Engineer: This site on the euryarchaeal ribonuclease VapC mixes hydrophobic helix faces with charged side chains and exposed loop backbone. How does an antibody Fv cover the greasy parts while satisfying the polar ones?

The target is MFLDTSAVIELFLGTEKGKRVLESIKEEEAFISIITYAEVAMWCKREGKDFEIWRENVEKITSVVDLDPQIAYDAANITFEAKQKDKSFGIIDGIILASARSVNQRLITKDKHFEGFSDVVIL

The starting Fv is VH: QVQLQQSGAEVKKPGESLKISCEASGYSFTDYWIGWVRQMPGKGLEWMGIIYPGDSDTRYSPPFQGQVTITADRSITTAYLEWSSLKASDTAMYYCAREGSFPAIGSFDPWGQGTLVTVSS VL: DIQMTQSPDSLAVSLGERATINCESSQTLQSKPIDIIDLAWYQQKPGQPPKLLISWGSNRLSGVPDRFSGSGSGTSFTLTISSLQAEDVAVYYCQQGLDNIFTFGQGTRLEIK

Co-folded model of the target and the binder:
């Protein structure tokens, strides 16, 4: 499975949705985008959370997918098409979905902007 | 800061009803499980049950199933432990505790201060 | 249900010496394909609520002294206090929490020799 930043934040908070993510990670391989590091770091700054606690522990349970030129190009295509239906769909959303597709994984997210994609599971 | 504040100590007689409270603050009450733990005098910790206030999903340890009722009131961010008819063997300290954040999922942090219940004949 | 058994029931250790408390589960607490251990350790001092020390077998919580460490895998787990201090006199509990079902060990009383 591939986790977006919203799913990772639920995991870090330990909410019931985060627990469901953790249970799934026990059964199959989990991936995150390198972009999620930046987004979680920003979230930690806003919320007064300790980013090092998150980084130290999440690295035990996930594999990181780096951003490369092909993922970036695929993200632009996804975002351009998705914006035809939902103007609030952003390039970061496109990068996350393109990254999930690059490792052939379904995307797990809280973000309802991803509704209608067959390779996405909404939490 | 996440805090759990329990109701004060109780002295009751066998057969009386009792409802003790655990008021939560400093977090989203509906997003976390809250559990109850009994400690009989001079004994260890016993998990009684747990509730998810978001949908009231409730799980009991088998010895406590049908013996107590765990509820939550989202409007005042409070969980409850209730007996319809107390027994002298219910004399114990009762703790509420929240399931922890990552990486403490599957454990309890923080704990309430405890509510001492004394049931004397 | 998962049974949790601690040993010993009580332990006396000299100040500055190493204390070791064992916990055994009736089934594995180790998750796959990742290396998460669904085991916690608690300290309880007289008149106080339990305090979480260790989660996931070995993760020390913030504010817990470095002398506390957790180890083990599968069904066998250990809490170690590397250099016993006077304030470490307490009862210690292990706990598992699989599938929203929780089981505590019976407790181990730690005293100064």

Analyst: Every structure and binding outcome here is a prediction from a modeled interface, with nothing measured. H: and L: mark the antibody's heavy and light chains, each numbered sequentially, and target residues have no prefix. Each variant is compared with the parent, the best design so far.

Engineer: After H:Tyr52Leu, does binding go down?

Analyst: No, it is predicted to go up, and the mutation is kept. Both residues rest against Glu16 from CDR-H2. The smaller leucine may fit more comfortably, but the contacts don't explain the gain.

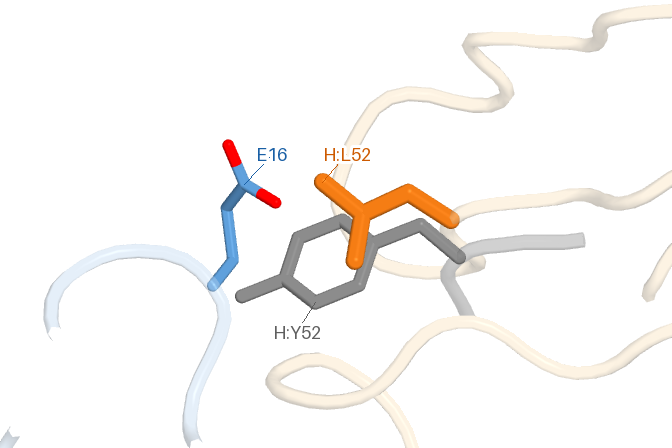
H:Tyr52Leu beside Glu16, with the old side chain gray, the new one orange and the target blue. Here and below, any dashes link polar atoms that lie close in one sampled model; the description keeps to bonds found in a majority of the models.

Engineer: How would you classify the effect of H:Asp31Trp on binding?

Analyst: Sharply decreased, by prediction. In CDR-H1, the aspartate touches Thr15 and shares a main-chain hydrogen bond with Glu16. The variant has no reliable modeled placement, so crowding by the bulky indole is only a guess.

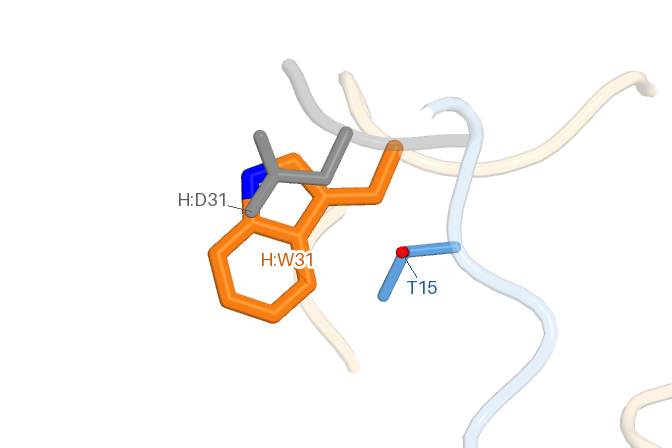
H:Asp31Trp beside Thr15.

Engineer: What does L:Asn100Ser do to target engagement?

Analyst: Little change is predicted, so the parent stays. Either residue hydrogen-bonds to Lys19 from CDR-L3, suggesting that the shorter polar side chain can do the same job.

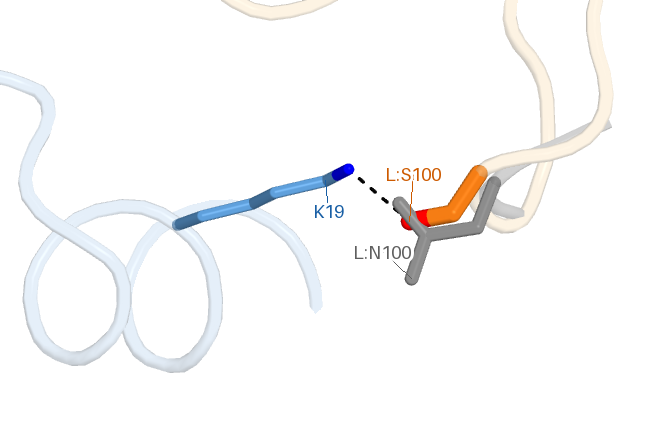
L:Asn100Ser beside Lys19.

Engineer: Is binding gained or reduced with L:Pro33Asn?

Analyst: Gained, in the model, and this becomes the parent. The CDR-L1 proline lies against Glu28. Asparagine spreads along Lys26, Glu27 and Glu28, hydrogen-bonds to the backbone of Ile25 and Glu28, and makes a main-chain bond with Lys26. Proline has no hydrogen to donate, so asparagine probably better satisfies the exposed backbone at this helix end.

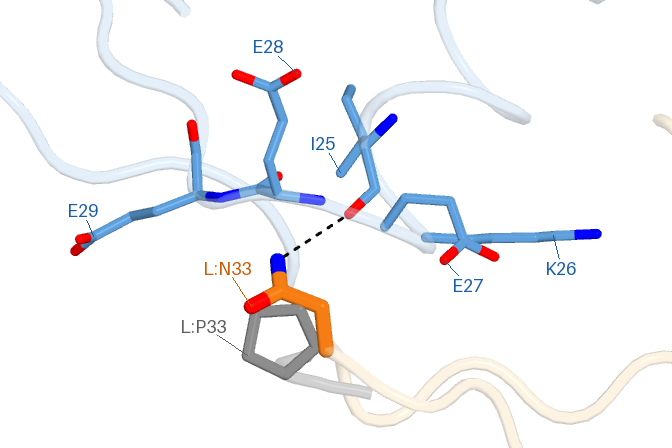
L:Pro33Asn with the stretch from Ile25 to Glu29.

Engineer: Is H:Phe102Ile an upgrade or a downgrade?

Analyst: Neither; it is a predicted sideways move, and phenylalanine stays. At this CDR-H3 position, isoleucine keeps Leu11, Phe12, Asn57 and the main-chain bond to Phe12, but no longer reaches Val58 or Ile61. The ring's extra reach seems dispensable in this parent, though a new contact between H:Trp33 and Glu16 might compensate.

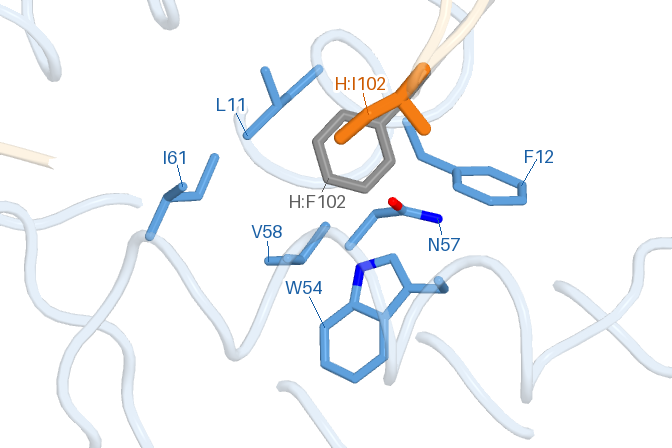
H:Phe102Ile among Leu11, Phe12, Asn57, Val58 and Ile61.

Engineer: Does binding drop after H:Ser101Asn?

Analyst: No, it is expected to stay level, and serine is retained. This CDR-H3 serine hydrogen-bonds to the backbone of Leu13, whereas asparagine simply leans on that residue. The bond appears replaceable.

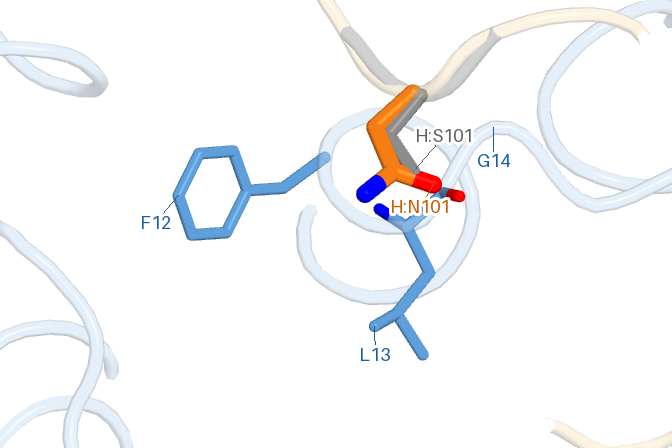
H:Ser101Asn beside Phe12, Leu13 and Gly14.

Engineer: Is binding increased, decreased or unchanged with H:Ser101Leu?

Analyst: Greatly decreased, in the prediction. Leucine also trades the Leu13 bond for packing, and L:Ser31 loses touch with Lys26. Since asparagine gives up the same bond harmlessly, the likelier problem is a bulky nonpolar group beside polar backbone.

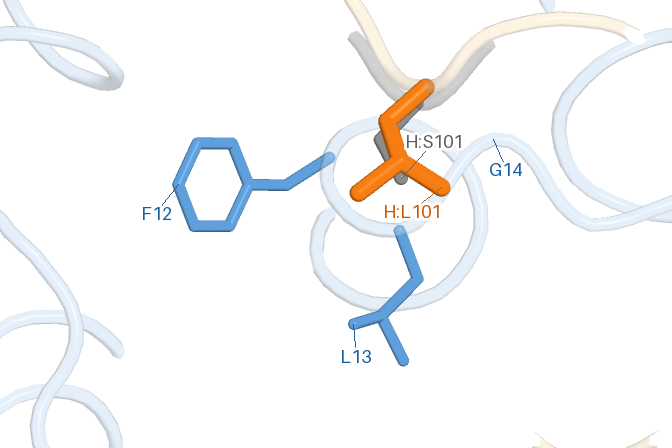
H:Ser101Leu beside Phe12, Leu13 and Gly14.

Engineer: What consequence do you predict for H:Ile105Phe?

Analyst: Weaker engagement is expected. The CDR-H3 isoleucine sits against Gly14, Lys19 and Leu22. Phenylalanine adds Leu11 and Gly18, but H:Ser101 loses its Leu13 bond, and H:Phe102 loses its Phe12 bond and Val58 contact. The larger ring may win its own contacts by displacing the rest of the loop.

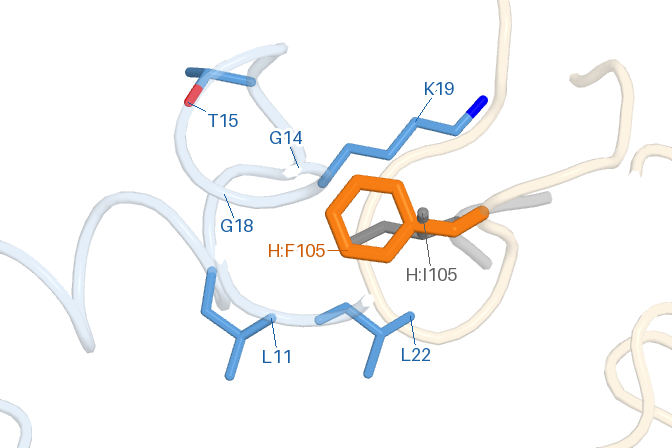
H:Ile105Phe among Leu11, Gly14, Gly18, Lys19 and Leu22.

Engineer: Does H:Ser101Pro gain binding or reduce it?

Analyst: It reduces predicted binding. Packing against Leu13 again replaces the hydrogen bond. That exchange doesn't distinguish it from asparagine, so proline's restriction of the backbone may be responsible.

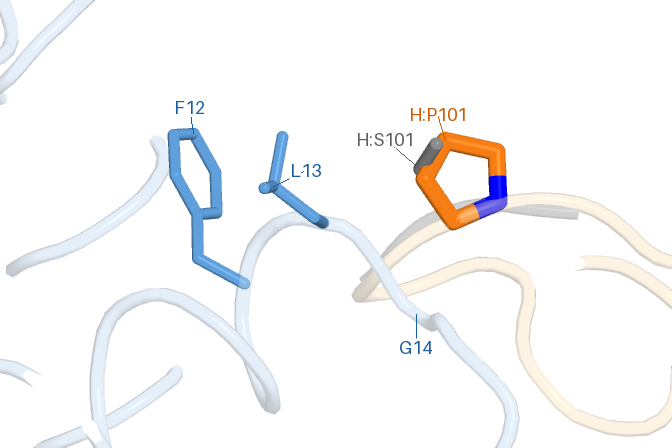
H:Ser101Pro beside Phe12, Leu13 and Gly14.

Engineer: For binding, is H:Phe102Pro an upgrade or a downgrade?

Analyst: A predicted downgrade. Proline touches Phe12 and Gly14 but gives up Leu11, Asn57, Val58, Ile61 and the main-chain bond to Phe12, while L:Trp56 leaves Leu22. The tolerated isoleucine keeps that bond and more of the packing, so either could matter.

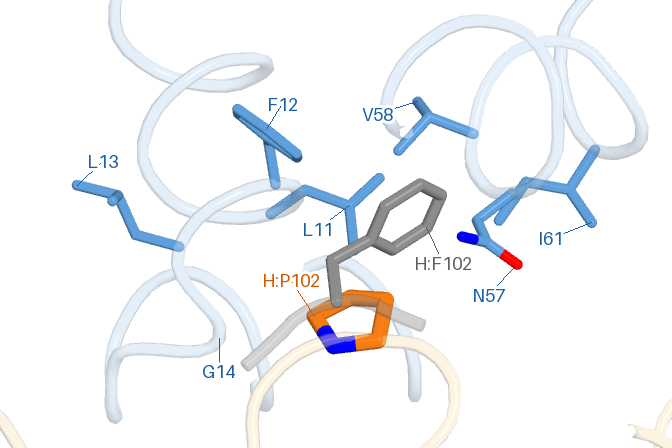
H:Phe102Pro among Leu11, Phe12, Gly14, Asn57, Val58 and Ile61.

Engineer: After L:Asn59Phe, does binding fall?

Analyst: No, computed binding holds level, and the parent stands. The CDR-L2 asparagine only grazes Asn57 and Lys60. Phenylalanine settles against Lys60, but H:Phe102 loses Val58 and H:Pro103 loses Asn57, perhaps cancelling any benefit.

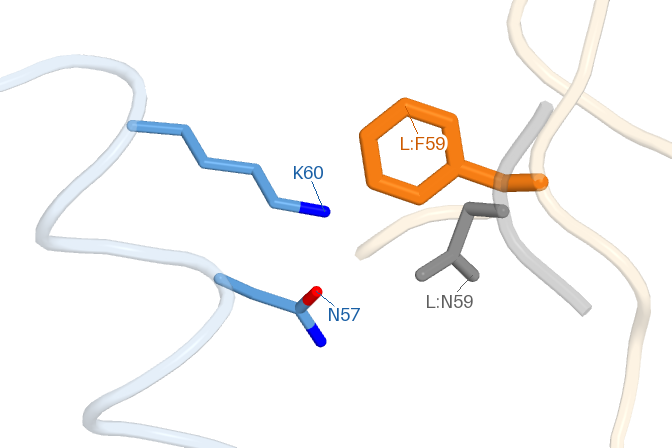
L:Asn59Phe beside Asn57 and Lys60.

Engineer: How do you classify the effect of H:Pro103Val?

Analyst: Predicted binding is greatly increased, and this is the new parent. Proline contacts Asn57 from CDR-H3. Valine keeps that, adds Phe12 and Ile53, and forms a main-chain hydrogen bond with Phe12. Neighboring H:Phe102 leaves Leu11 and reaches Trp43 and Lys49, while H:Ser101 loses its Leu13 bond. The freed backbone NH and branched hydrophobic side chain probably let the loop seat better.

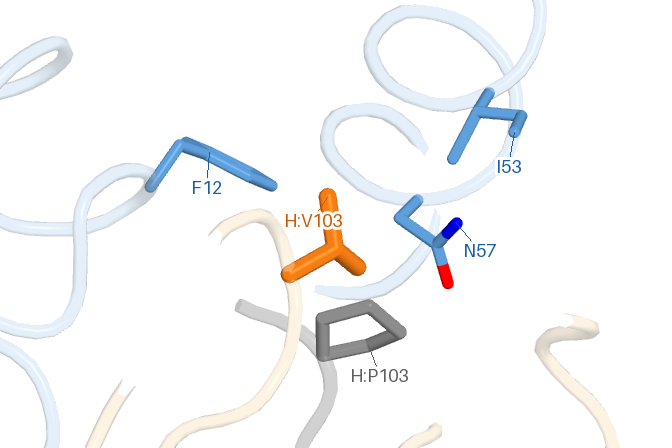
H:Pro103Val among Phe12, Ile53 and Asn57.

Engineer: What follows for engagement from L:Asp99Asn?

Analyst: It is predicted to weaken. The CDR-L3 aspartate sits near the like-charged Glu23, which asparagine only brushes. Removing repulsion would ordinarily help, but L:Asn59 loses a hydrogen bond it now makes to Asn57, and L:Asn33 shifts its bonding from the backbone of Lys26 to that of Ile25 and Glu28. Those changes may outweigh the relief.

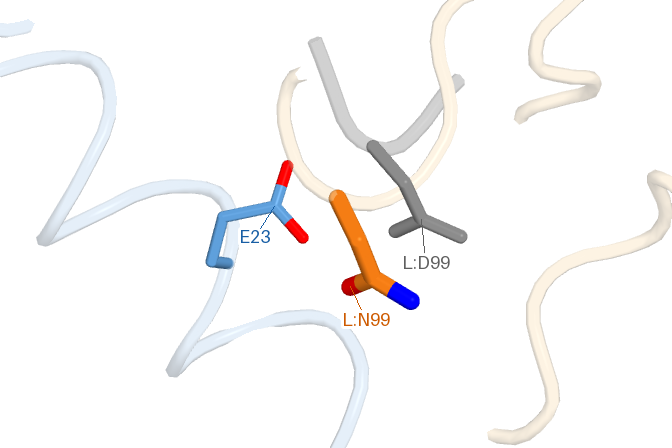
L:Asp99Asn beside Glu23.

Engineer: On this parent, is binding gained or reduced with H:Ser101Asn?

Analyst: Reduced, according to the model. Serine now just skims Phe12, Leu13 and Gly14. Asparagine presses on Leu13, and H:Phe102 abandons Trp43, Lys49 and Ile53 for Leu11 and Asn57. A previously neutral mutation thus seems to undo part of the loop's new fit.

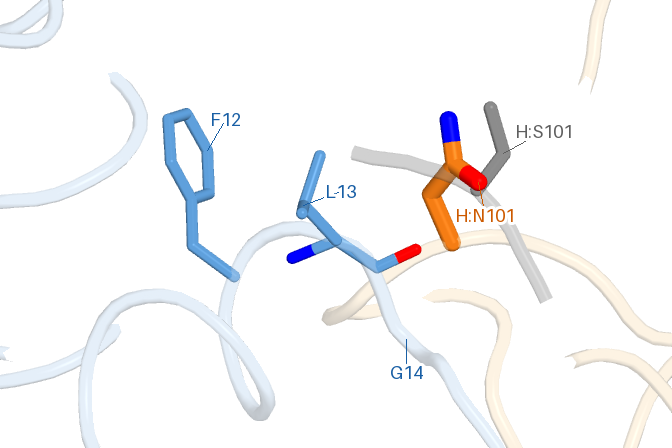
H:Ser101Asn beside Phe12, Leu13 and Gly14.

Engineer: And is L:Asn59Phe an upgrade or a downgrade on this parent?

Analyst: Neither; predicted binding is about the same, so asparagine stays. Its hydrogen bond to Asn57 gives way to ring packing. H:Ile105 picks up Gly18, while H:Phe102 loses Trp43 and Lys49 and H:Val103 loses Ile53. Those contacts alone therefore seem unlikely to explain valine's benefit.

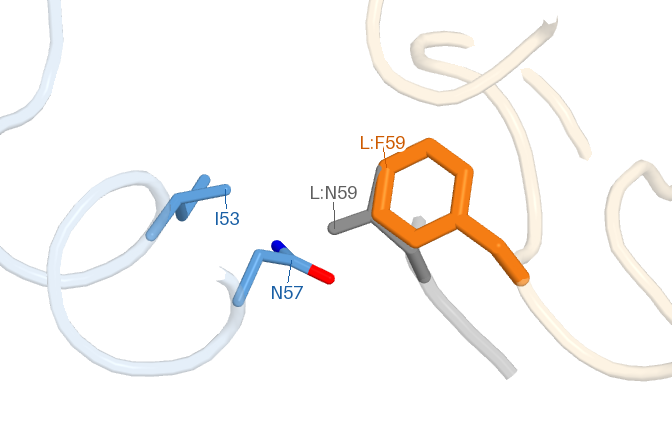
L:Asn59Phe beside Ile53 and Asn57.

Engineer: Does binding go down after L:Ile36Leu?

Analyst: No, it is predicted to stay level, and the parent is unchanged. Both isomers touch Leu22 from CDR-L1, with leucine exchanging Lys60 for Ile61. Either hydrophobic shape apparently serves.

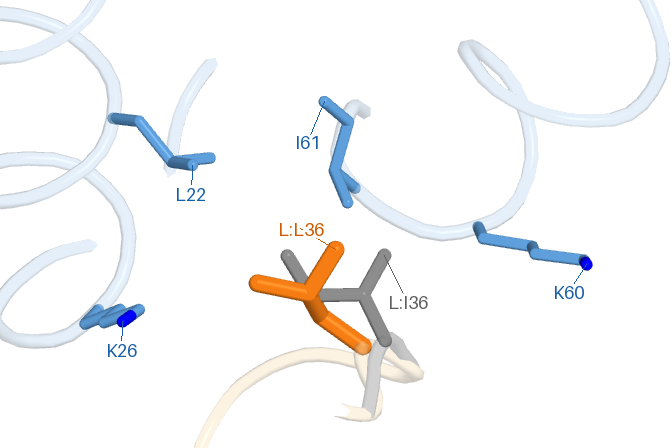
L:Ile36Leu among Leu22, Lys26, Lys60 and Ile61.

Engineer: Which design comes out best overall?

Analyst: H:Tyr52Leu/H:Pro103Val/L:Pro33Asn, which has a confidently modeled interface and is predicted to bind far better than the start.

Its sequence is VH: QVQLQQSGAEVKKPGESLKISCEASGYSFTDYWIGWVRQMPGKGLEWMGIILPGDSDTRYSPPFQGQVTITADRSITTAYLEWSSLKASDTAMYYCAREGSFVAIGSFDPWGQGTLVTVSS VL: DIQMTQSPDSLAVSLGERATINCESSQTLQSKNIDIIDLAWYQQKPGQPPKLLISWGSNRLSGVPDRFSGSGSGTSFTLTISSLQAEDVAVYYCQQGLDNIFTFGQGTRLEIK

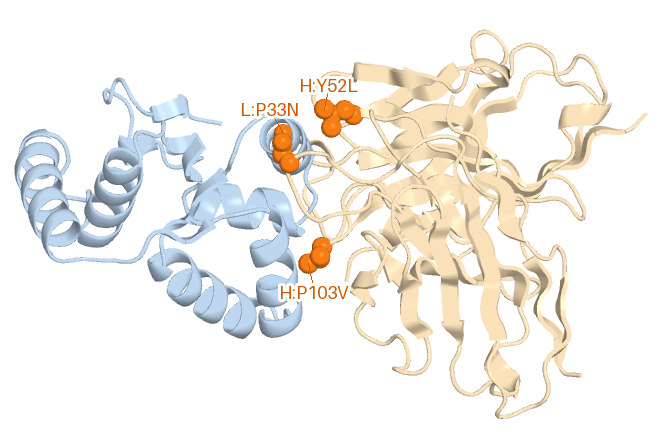
The whole final complex, with the target pale blue, the binder pale orange and the side chains of H:Tyr52Leu/H:Pro103Val/L:Pro33Asn as orange spheres.

Engineer: So what does this target want from a binder?

Analyst: The predictions favor hydrogen bonds to its exposed backbone, supported by well-sized hydrophobic groups. H:Val103 bonds to Phe12 and L:Asn33 to Lys26, each replacing a proline that cannot donate. Around them, the preference is for phenylalanine at H:102, where isoleucine is tolerated in an earlier parent, aliphatic residues at H:105 and H:52, and a small serine at H:101. H:Tyr32 against the Leu13 to Thr15 stretch and the H:Glu99 salt bridge to Lys19 also feature in the final interface, though no variant tests them. L:36, L:59 and L:100 accept the alternatives tried without improving.

The predictions argue against tryptophan at H:31, phenylalanine at H:105, larger residues at H:101 and proline anywhere from H:101 to H:103. They also disfavor neutralizing L:Asp99 to asparagine, despite its acidic neighbor on the target.